Reshaping a minibinder against a Streptomycetaceae carrier domain

The surface covered by this binder was a largely hydrophobic stretch of helix, bordered by polar side chains and by loops bearing acidic residues. It belonged to a carrier domain-containing protein from Streptomycetaceae, and the sequence used may represent one domain of that protein.

Target sequence: MPVTAYPGLVAFIADKAEIPIEEVDPERTLEDLSLDSLTLIEIALYIQRAYGIEVPEGDLVLGQKLSEWAAYLDERSGR

Starting minibinder, 82 residues: SMLLRALSTLFLWSKKLYDGWSSNQRRRFQRMFIDVGQEIAEDTSSPRKRRQTESLVKRVEKDGSLETIEKAHEEIVRIMNN

Predicted structure:
């Protein structure tokens, strides 16, 4: 499961959405979790810090599935 | 620095989103920017840079408009890079 490859990100999102980690489903979006664009920015900041990559504005949006977020990280990770 | 990168990320993303935000969202963003700016001020060993940065953060506290935030971002980056 691509989202499970990023447990720190999953935990961060679960905390912001105030739901259990297991409810962070890869087919859901941040909009489905009732998170807003302010939280989107907080997540972008988290990604930059945790994975050492830049996240330009617009690369991630509220309407993307969490599986698409994982694919984004795979593409841009500085592994 | 990581803190300056965080400040720039906040500003650059806000340029695309700010006009669509409610006043509550704009207030939340303003607080986020202020918090990161204050961390930058507390991180520097230069008393002069700290006071200058704190002054700019205070301007944003009084006026959370995008124009004020943009100017504060530019000036804080300049201060910390010199």
């Amino acid at each position: 499961m691509p989202v499970t490859a990023y447990p720190g990100l999953v935990a961060f999102i679960a905390d912001k959405a105030e739901i259990p980690i297991e409810e962070v489903d890869p087919e859901r979006t941040l909009e489905d979790l009732s998170l807003d664009s302010l939280t989107l920015i907080e997540i972008a900041l988290y990604i930059q810090r945790a994975y050492g990559i830049e996240v330009p504005e617009g690369d991630l949006v509220l309407g993307q599935k969490l599986s698409e977020w994982a694919a984004y990280l795979d593409e841009r990770s500085g592994r | 620095s990581m803190l300056l990168r965080a400040l720039s990320t906040l500003f650059l993303w806000s340029k695309k989103l700010y006009d669509g935000w409610s006043s509550n969202q704009r207030r939340r963003f303003q607080r986020m920017f202020i918090d990161v700016g204050q961390e930058i001020a507390e991180d520097t060993s230069s008393p002069r840079k700290r006071r200058q940065t704190e002054s700019l953060v205070k301007r944003v506290e009084k006026d959370g408009s995008l124009e004020t935030i943009e100017k504060a971002h530019e000036e804080i980056v300049r201060i910390m890079n010199n």

The starting binder met this surface with its first two helices and the loop between them. Each round changed the best design so far, called the parent, and only an improved variant replaced it. All structures and effects on binding came from computation, not measurement.

The first round introduced L3P, which was predicted to be beneficial. Neither leucine nor proline at this position, near the start of the binder's first helix, made lasting contact with the target, so the interface offered no explanation. Proline is often tolerated in the first turn of a helix, where the backbone amide is not needed for helical hydrogen bonding. L3P was carried forward.

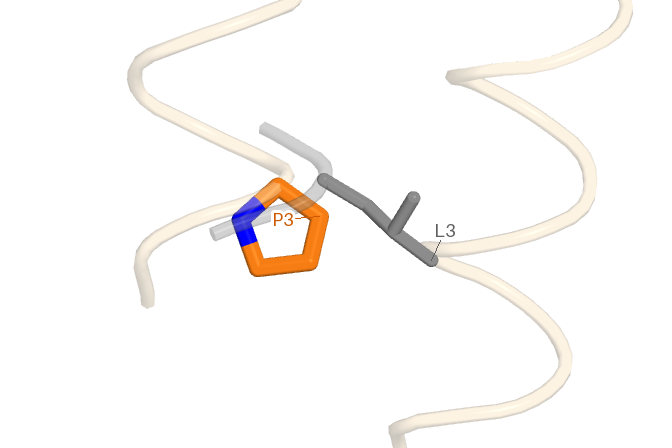
The L3P site, with no target residue near enough to draw; close-ups show the old side chain in gray, the new one in orange and target residues in blue. Here and below, any dashes link polar atoms that lie close in one sampled model; the discussion ignores those that don't recur across predictions.

W21Y, in the second round, was predicted to be deleterious. From the binder's loop, Trp21 had hydrogen-bonded to target Ser37 and rested against Leu38 and Ile41, whereas tyrosine kept only Leu38. Binder Arg28 gained a hydrogen bond to target Thr39, but binder Trp13 lost its bond to the backbone of target Val55. The smaller ring probably could not span the patch as the indole had.

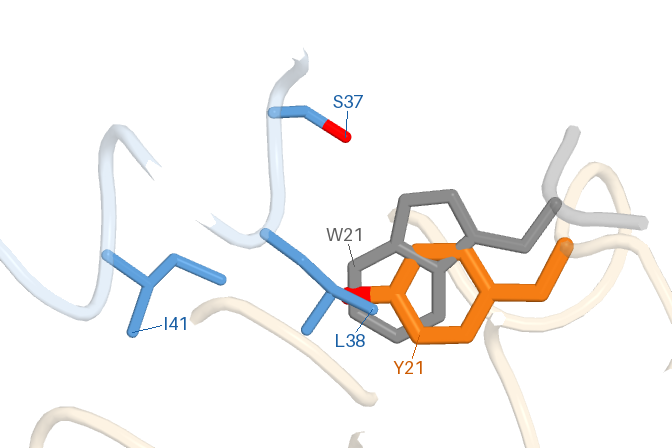
W21Y beside target Ser37, Leu38 and Ile41.

The third round tested W13M, and the predicted effect was deleterious. Trp13, in the binder's first helix, had lain against target Leu40, Ile41, Ala44 and the loop from Val55 to Glu57, hydrogen-bonding to the Val55 backbone. Methionine reached only Ile41, Ala44 and Glu57. Its side chain cannot donate a hydrogen bond, which may have mattered as well as the reduced packing.

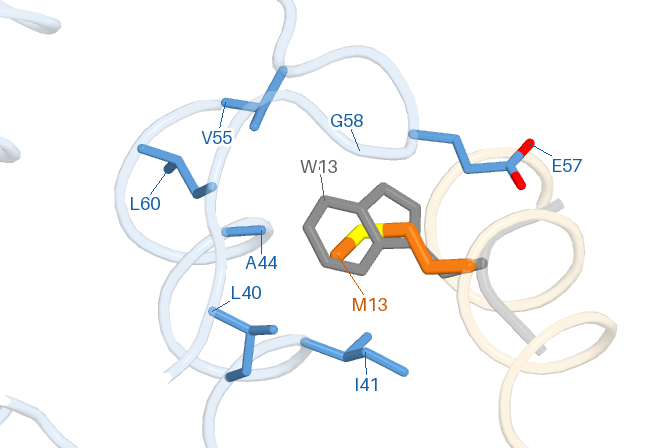
W13M among target residues including Ile41, Ala44, Val55 and Glu57.

Next came L10V, predicted to be deleterious. Both side chains touched target Leu45 from the first helix, and binder Trp13 even gained contact with target Leu60, so the contacts did not account for the result. Valine is shorter and less favorable in helices than leucine, and either property might have contributed.

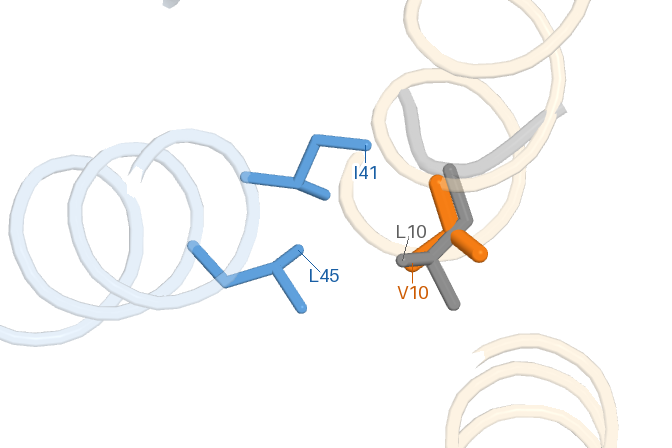
L10V near target Ile41 and Leu45.

In the fifth round, L17M was predicted to be neutral. Leu17 of the first helix had touched target Ser37, and the flexible methionine extended to Ile41 as well. The added hydrophobic contact brought no evident advantage, and the parent kept its leucine.

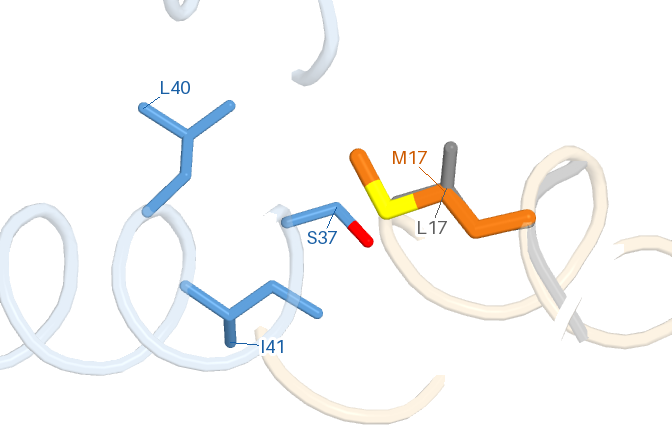
L17M with target Ser37, Leu40 and Ile41.

The sixth round combined T9N+W13K+Q25F+R28M, a set predicted to be strongly deleterious. In the parent's first helix, Thr9 had hydrogen-bonded to target Gln48 and Trp13 to the target's Val55 backbone. From its second helix, Gln25 and Arg28 had held target Asp36 through a hydrogen bond and a salt bridge, respectively. The variant could not be placed reliably on the target, leaving its contacts unknown. Phenylalanine and methionine are poor partners for a carboxylate, but no single mutation could be blamed.

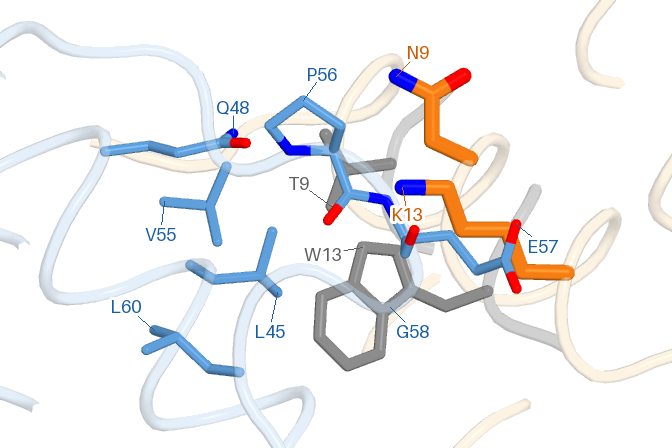
W13K and T9N overlaid on the parent's pose, near target Leu45, Gln48, Val55 and Glu57.

For F29L, in the seventh round, the prediction was deleterious. Phe29 in the binder's second helix had leaned on target Leu38, while leucine made no consistent contact, suggesting that it lacked the necessary reach. A salt bridge between binder Lys16 and target Glu57 also disappeared.

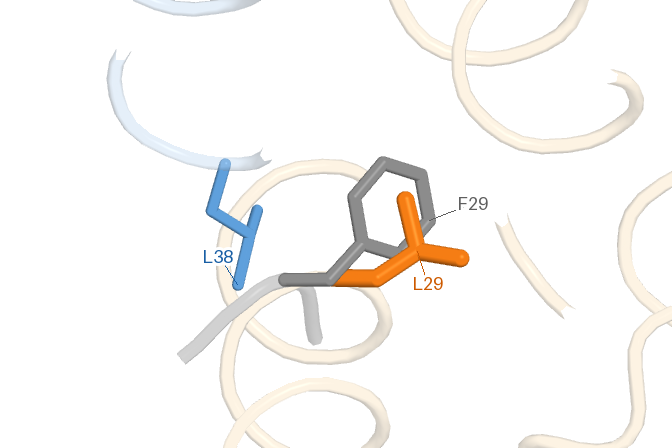
F29L opposite target Leu38.

The eighth round brought A6L, which was predicted to be beneficial. Alanine in the first helix had only grazed target Leu45, Gln48 and Arg49, and leucine settled against them. It plausibly filled spare room beside Leu45 and the aliphatic stems of the polar residues. Binder Met2 also gained contact with target Gln48, and binder Trp13 with target Leu60, although the salt bridge from binder Lys16 to target Glu57 was lost. The parent now carried L3P+A6L.

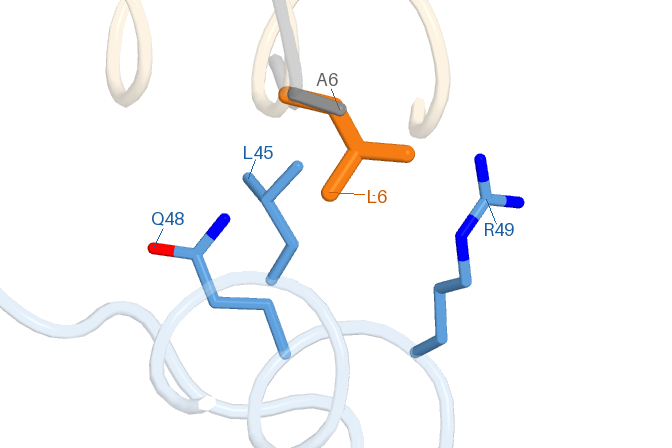
A6L alongside target Leu45, Gln48 and Arg49.

S14A+K16R+R28K+F29R followed in the ninth round and was predicted to be strongly deleterious. Binder Ser14 and Lys16 had merely brushed target Ile41 and Glu57, respectively. Binder Arg28 had formed salt bridges with target Asp36 and Glu42, and had joined its neighbor Phe29 in covering target Leu38. No trustworthy arrangement of the new complex emerged. Lysine may have failed to bridge the acids as arginine's broad guanidinium had, and a charge at position 29 may have suited Leu38 poorly, but these effects were not separated.

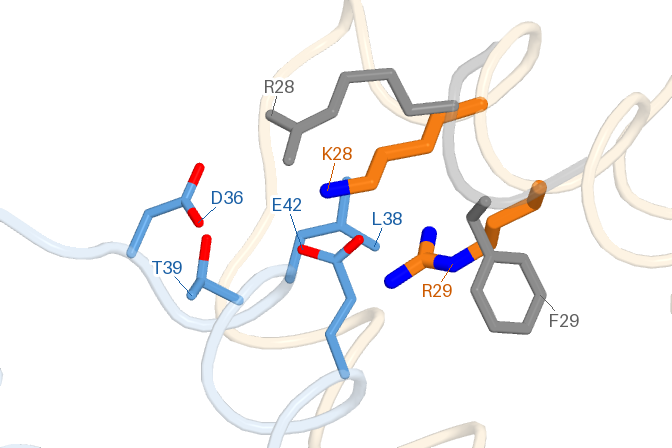
R28K and F29R superimposed on the parent's pose, with target Asp36, Leu38, Thr39 and Glu42.

The tenth round's mutation, E74L, was predicted to be neutral. This position lay in the binder's fourth helix, where neither glutamate nor leucine engaged the target. Removing a charge away from the interface apparently mattered little, and the mutation was not kept.

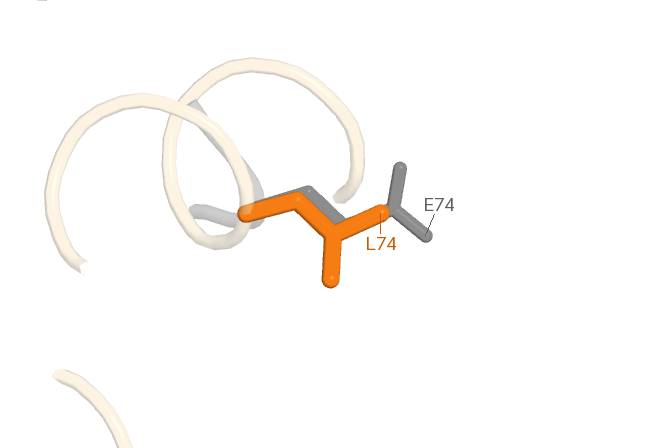
The E74L site, with no target residue close enough to be shown.

In the eleventh round, E39D was predicted to be deleterious. Glu39 in the binder's second helix had formed a salt bridge with target Arg49, whereas aspartate found no stable partner on the target. It has the same charge but is one methylene shorter, which probably left the arginine out of range.

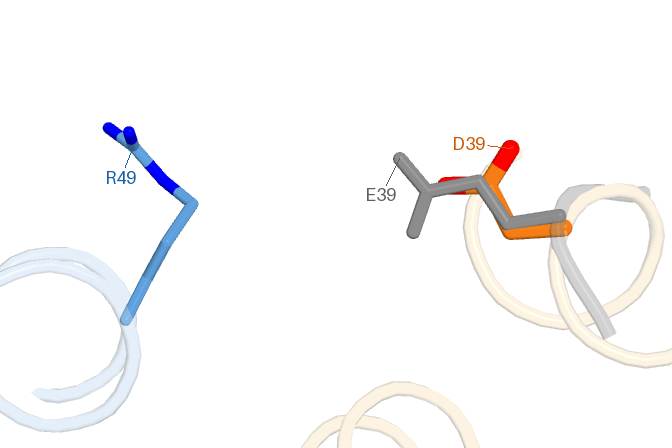
E39D and target Arg49.

R5K was tried in the twelfth round, with a neutral predicted effect. Arg5 in the first helix had only skimmed target Gln48 and Glu54. Lysine lay against Glu54 and formed a salt bridge with it, while binder Met2 picked up target Gly52. Salt bridges at an interface's edge compete with water, which may explain why these additions made no clear difference. The parent retained Arg5.

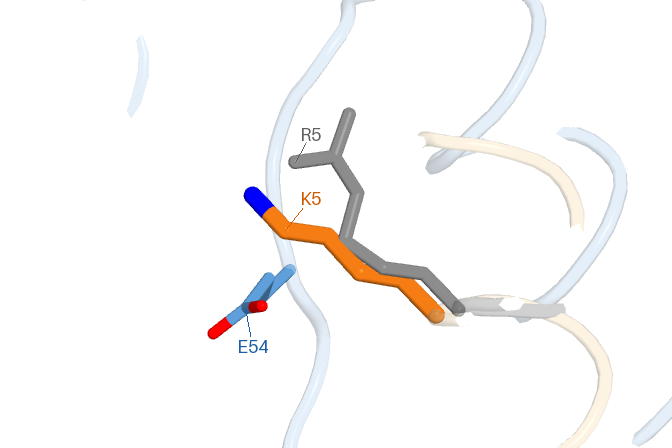
R5K next to target Glu54.

The thirteenth round made F29W, predicted to be deleterious. Tryptophan touched target Leu38 just as phenylalanine had, but elsewhere binder Trp13 lost target Leu60. The bulkier ring may have shifted how the binder sat. Together with F29L, this suggested that position 29 needed a particular size and shape as well as hydrophobicity.

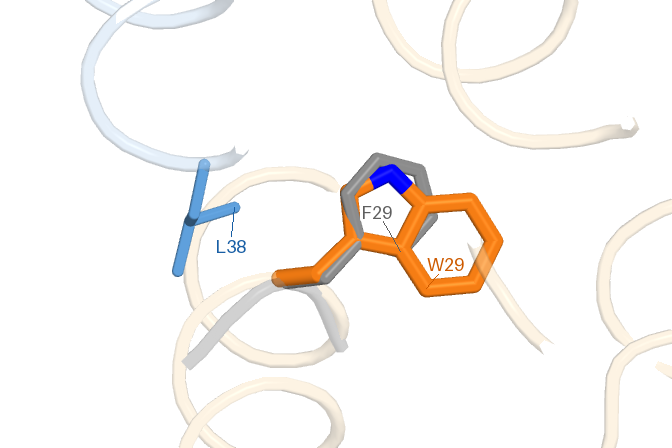
F29W beside target Leu38.

With R28W, the fourteenth round gave a deleterious prediction. Tryptophan kept arginine's contact with target Leu38 and also lay against Ile41 and Glu42, but the salt bridges to Asp36 and Glu42 were gone. Binder Gln25 exchanged its hydrogen bond to target Asp36 for contact with Leu38, which binder Trp21 and Phe29 no longer touched. The new packing seemed a poor replacement for a positive charge between acidic side chains.

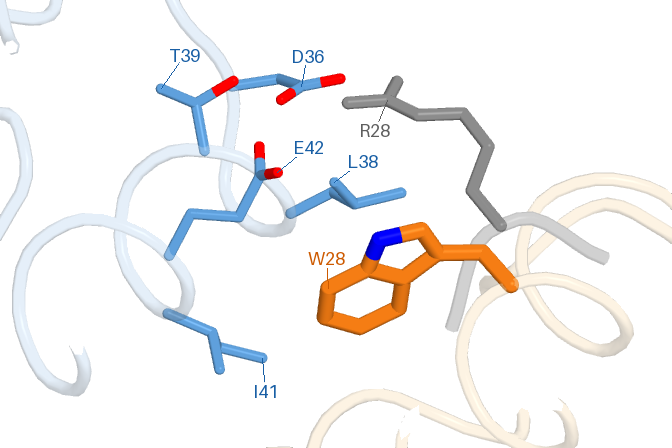
R28W among target Asp36, Leu38, Ile41 and Glu42.

W13L, in the fifteenth round, was predicted to be strongly deleterious. Of the broad target patch under tryptophan, leucine retained only Ile41 and Glu57, and it could not hydrogen-bond to the Val55 backbone. Binder Phe29 also lost target Leu38, and a renewed salt bridge from binder Lys16 to target Glu57 did not compensate. As with methionine, a smaller nonpolar side chain appeared unable to satisfy this partly polar site.

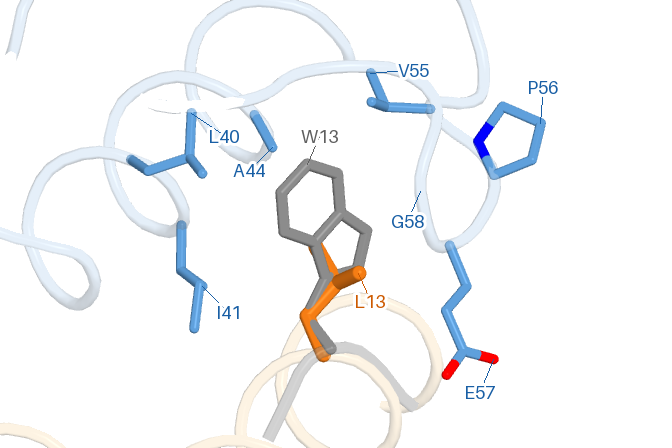
W13L with target residues including Ile41, Ala44, Val55 and Glu57.

The sixteenth round combined W13R+M32L+D35N+I79V, a set predicted to be beneficial. Binder Arg13 packed only against target Ile41 and Glu57, as leucine had, yet it preserved tryptophan's hydrogen bond to the Val55 backbone. A long, positively charged donor plausibly suited this acidic loop. In the second helix, Leu32 kept methionine's contacts with target Leu38 and Glu42, while binder positions 35 and 79 had no persistent target contact before or after.

Elsewhere, binder Lys16 gained a salt bridge with target Glu57, and binder Arg28 a hydrogen bond to target Thr39. Binder Thr9 let go of target Gln48, and binder Leu17 drew back from target Ser37. None of the four mutations was tested alone, so the credit belonged to the set, and all passed into the parent.

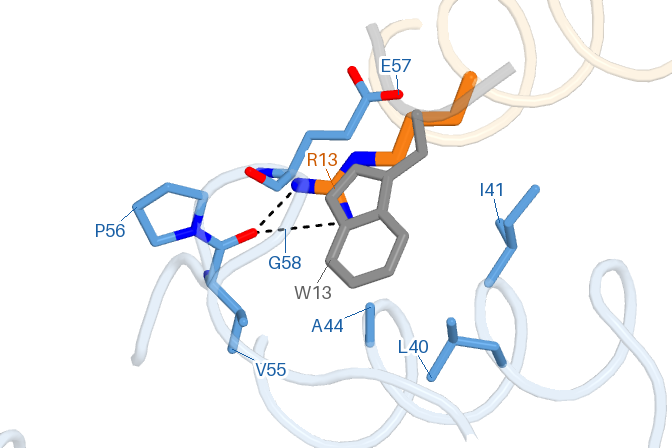
W13R with target residues including Ile41, Val55, Pro56 and Glu57.

In the seventeenth round, L10I+S14N+L17V+R28L was predicted to be strongly deleterious. The parent's Leu10 had rested on target Leu45, while its Ser14 and Leu17 made only glancing contacts. Its Arg28 had engaged target Asp36, Leu38, Thr39 and Glu42. The variant's position on the target was too uncertain to read contacts from. Losing arginine's polar bonds was one plausible cause and adding beta-branched residues to the first helix was another, but the round could not distinguish them.

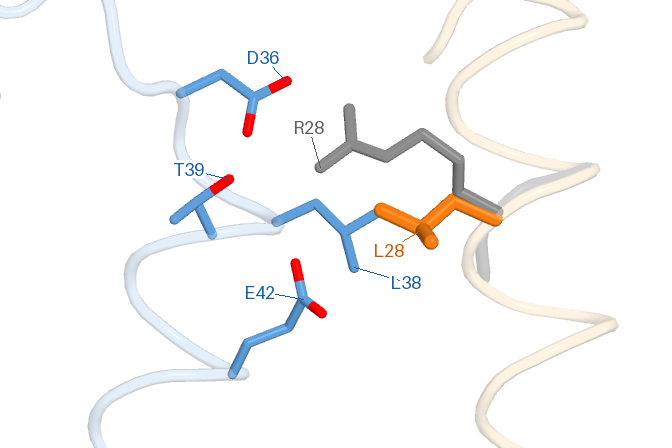
R28L laid onto the parent's pose, near target Asp36, Leu38, Thr39 and Glu42.

The best design overall was therefore that of the sixteenth round, carrying L3P+A6L+W13R+M32L+D35N+I79V. It was predicted to be a large improvement on the start, and its interface was modelled with confidence.

Final sequence: SMPLRLLSTLFLRSKKLYDGWSSNQRRRFQRLFINVGQEIAEDTSSPRKRRQTESLVKRVEKDGSLETIEKAHEEIVRVMNN

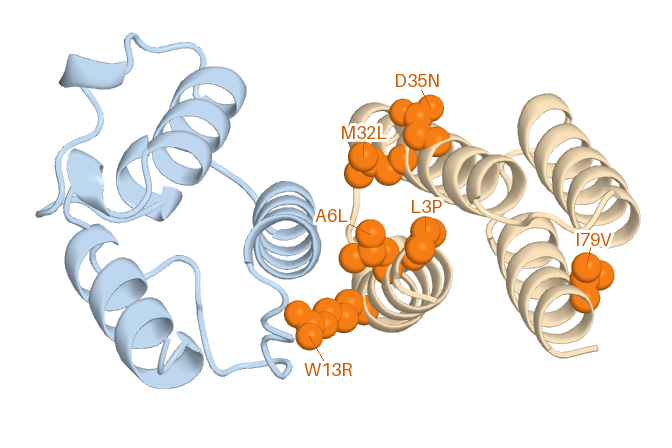
The whole final complex, with the target in pale blue, the binder in pale orange and side chains that differ from the start as orange spheres.

Taken together, the predictions favored well-fitted hydrophobic side chains along the target's helix. Binder Leu6 and Leu10 covered target Leu45, assisted by binder Thr9, while binder Trp21, Phe29 and Leu32 gathered around target Leu38, with the tryptophan also bonding to target Ser37. Around these, they favored long polar side chains: arginine at binder position 28 for target Asp36 and Glu42, glutamate at 39 for target Arg49, and a donor at 13 able to reach the target's Val55 backbone, either tryptophan or, with its accompanying mutations, arginine. Binder Arg5, Lys16 and Gln25 completed the final interface at target Glu54, Glu57 and Asp36, respectively, though their individual worth was not established.

The predictions disfavored methionine or leucine at binder position 13, smaller side chains at 10, 21 and 39, and either shrinking or enlarging Phe29. Every variant that replaced binder Arg28 also fared worse, although only R28W isolated that position. Added contacts alone were no assurance of better predicted binding, particularly when they came at the cost of existing polar bonds.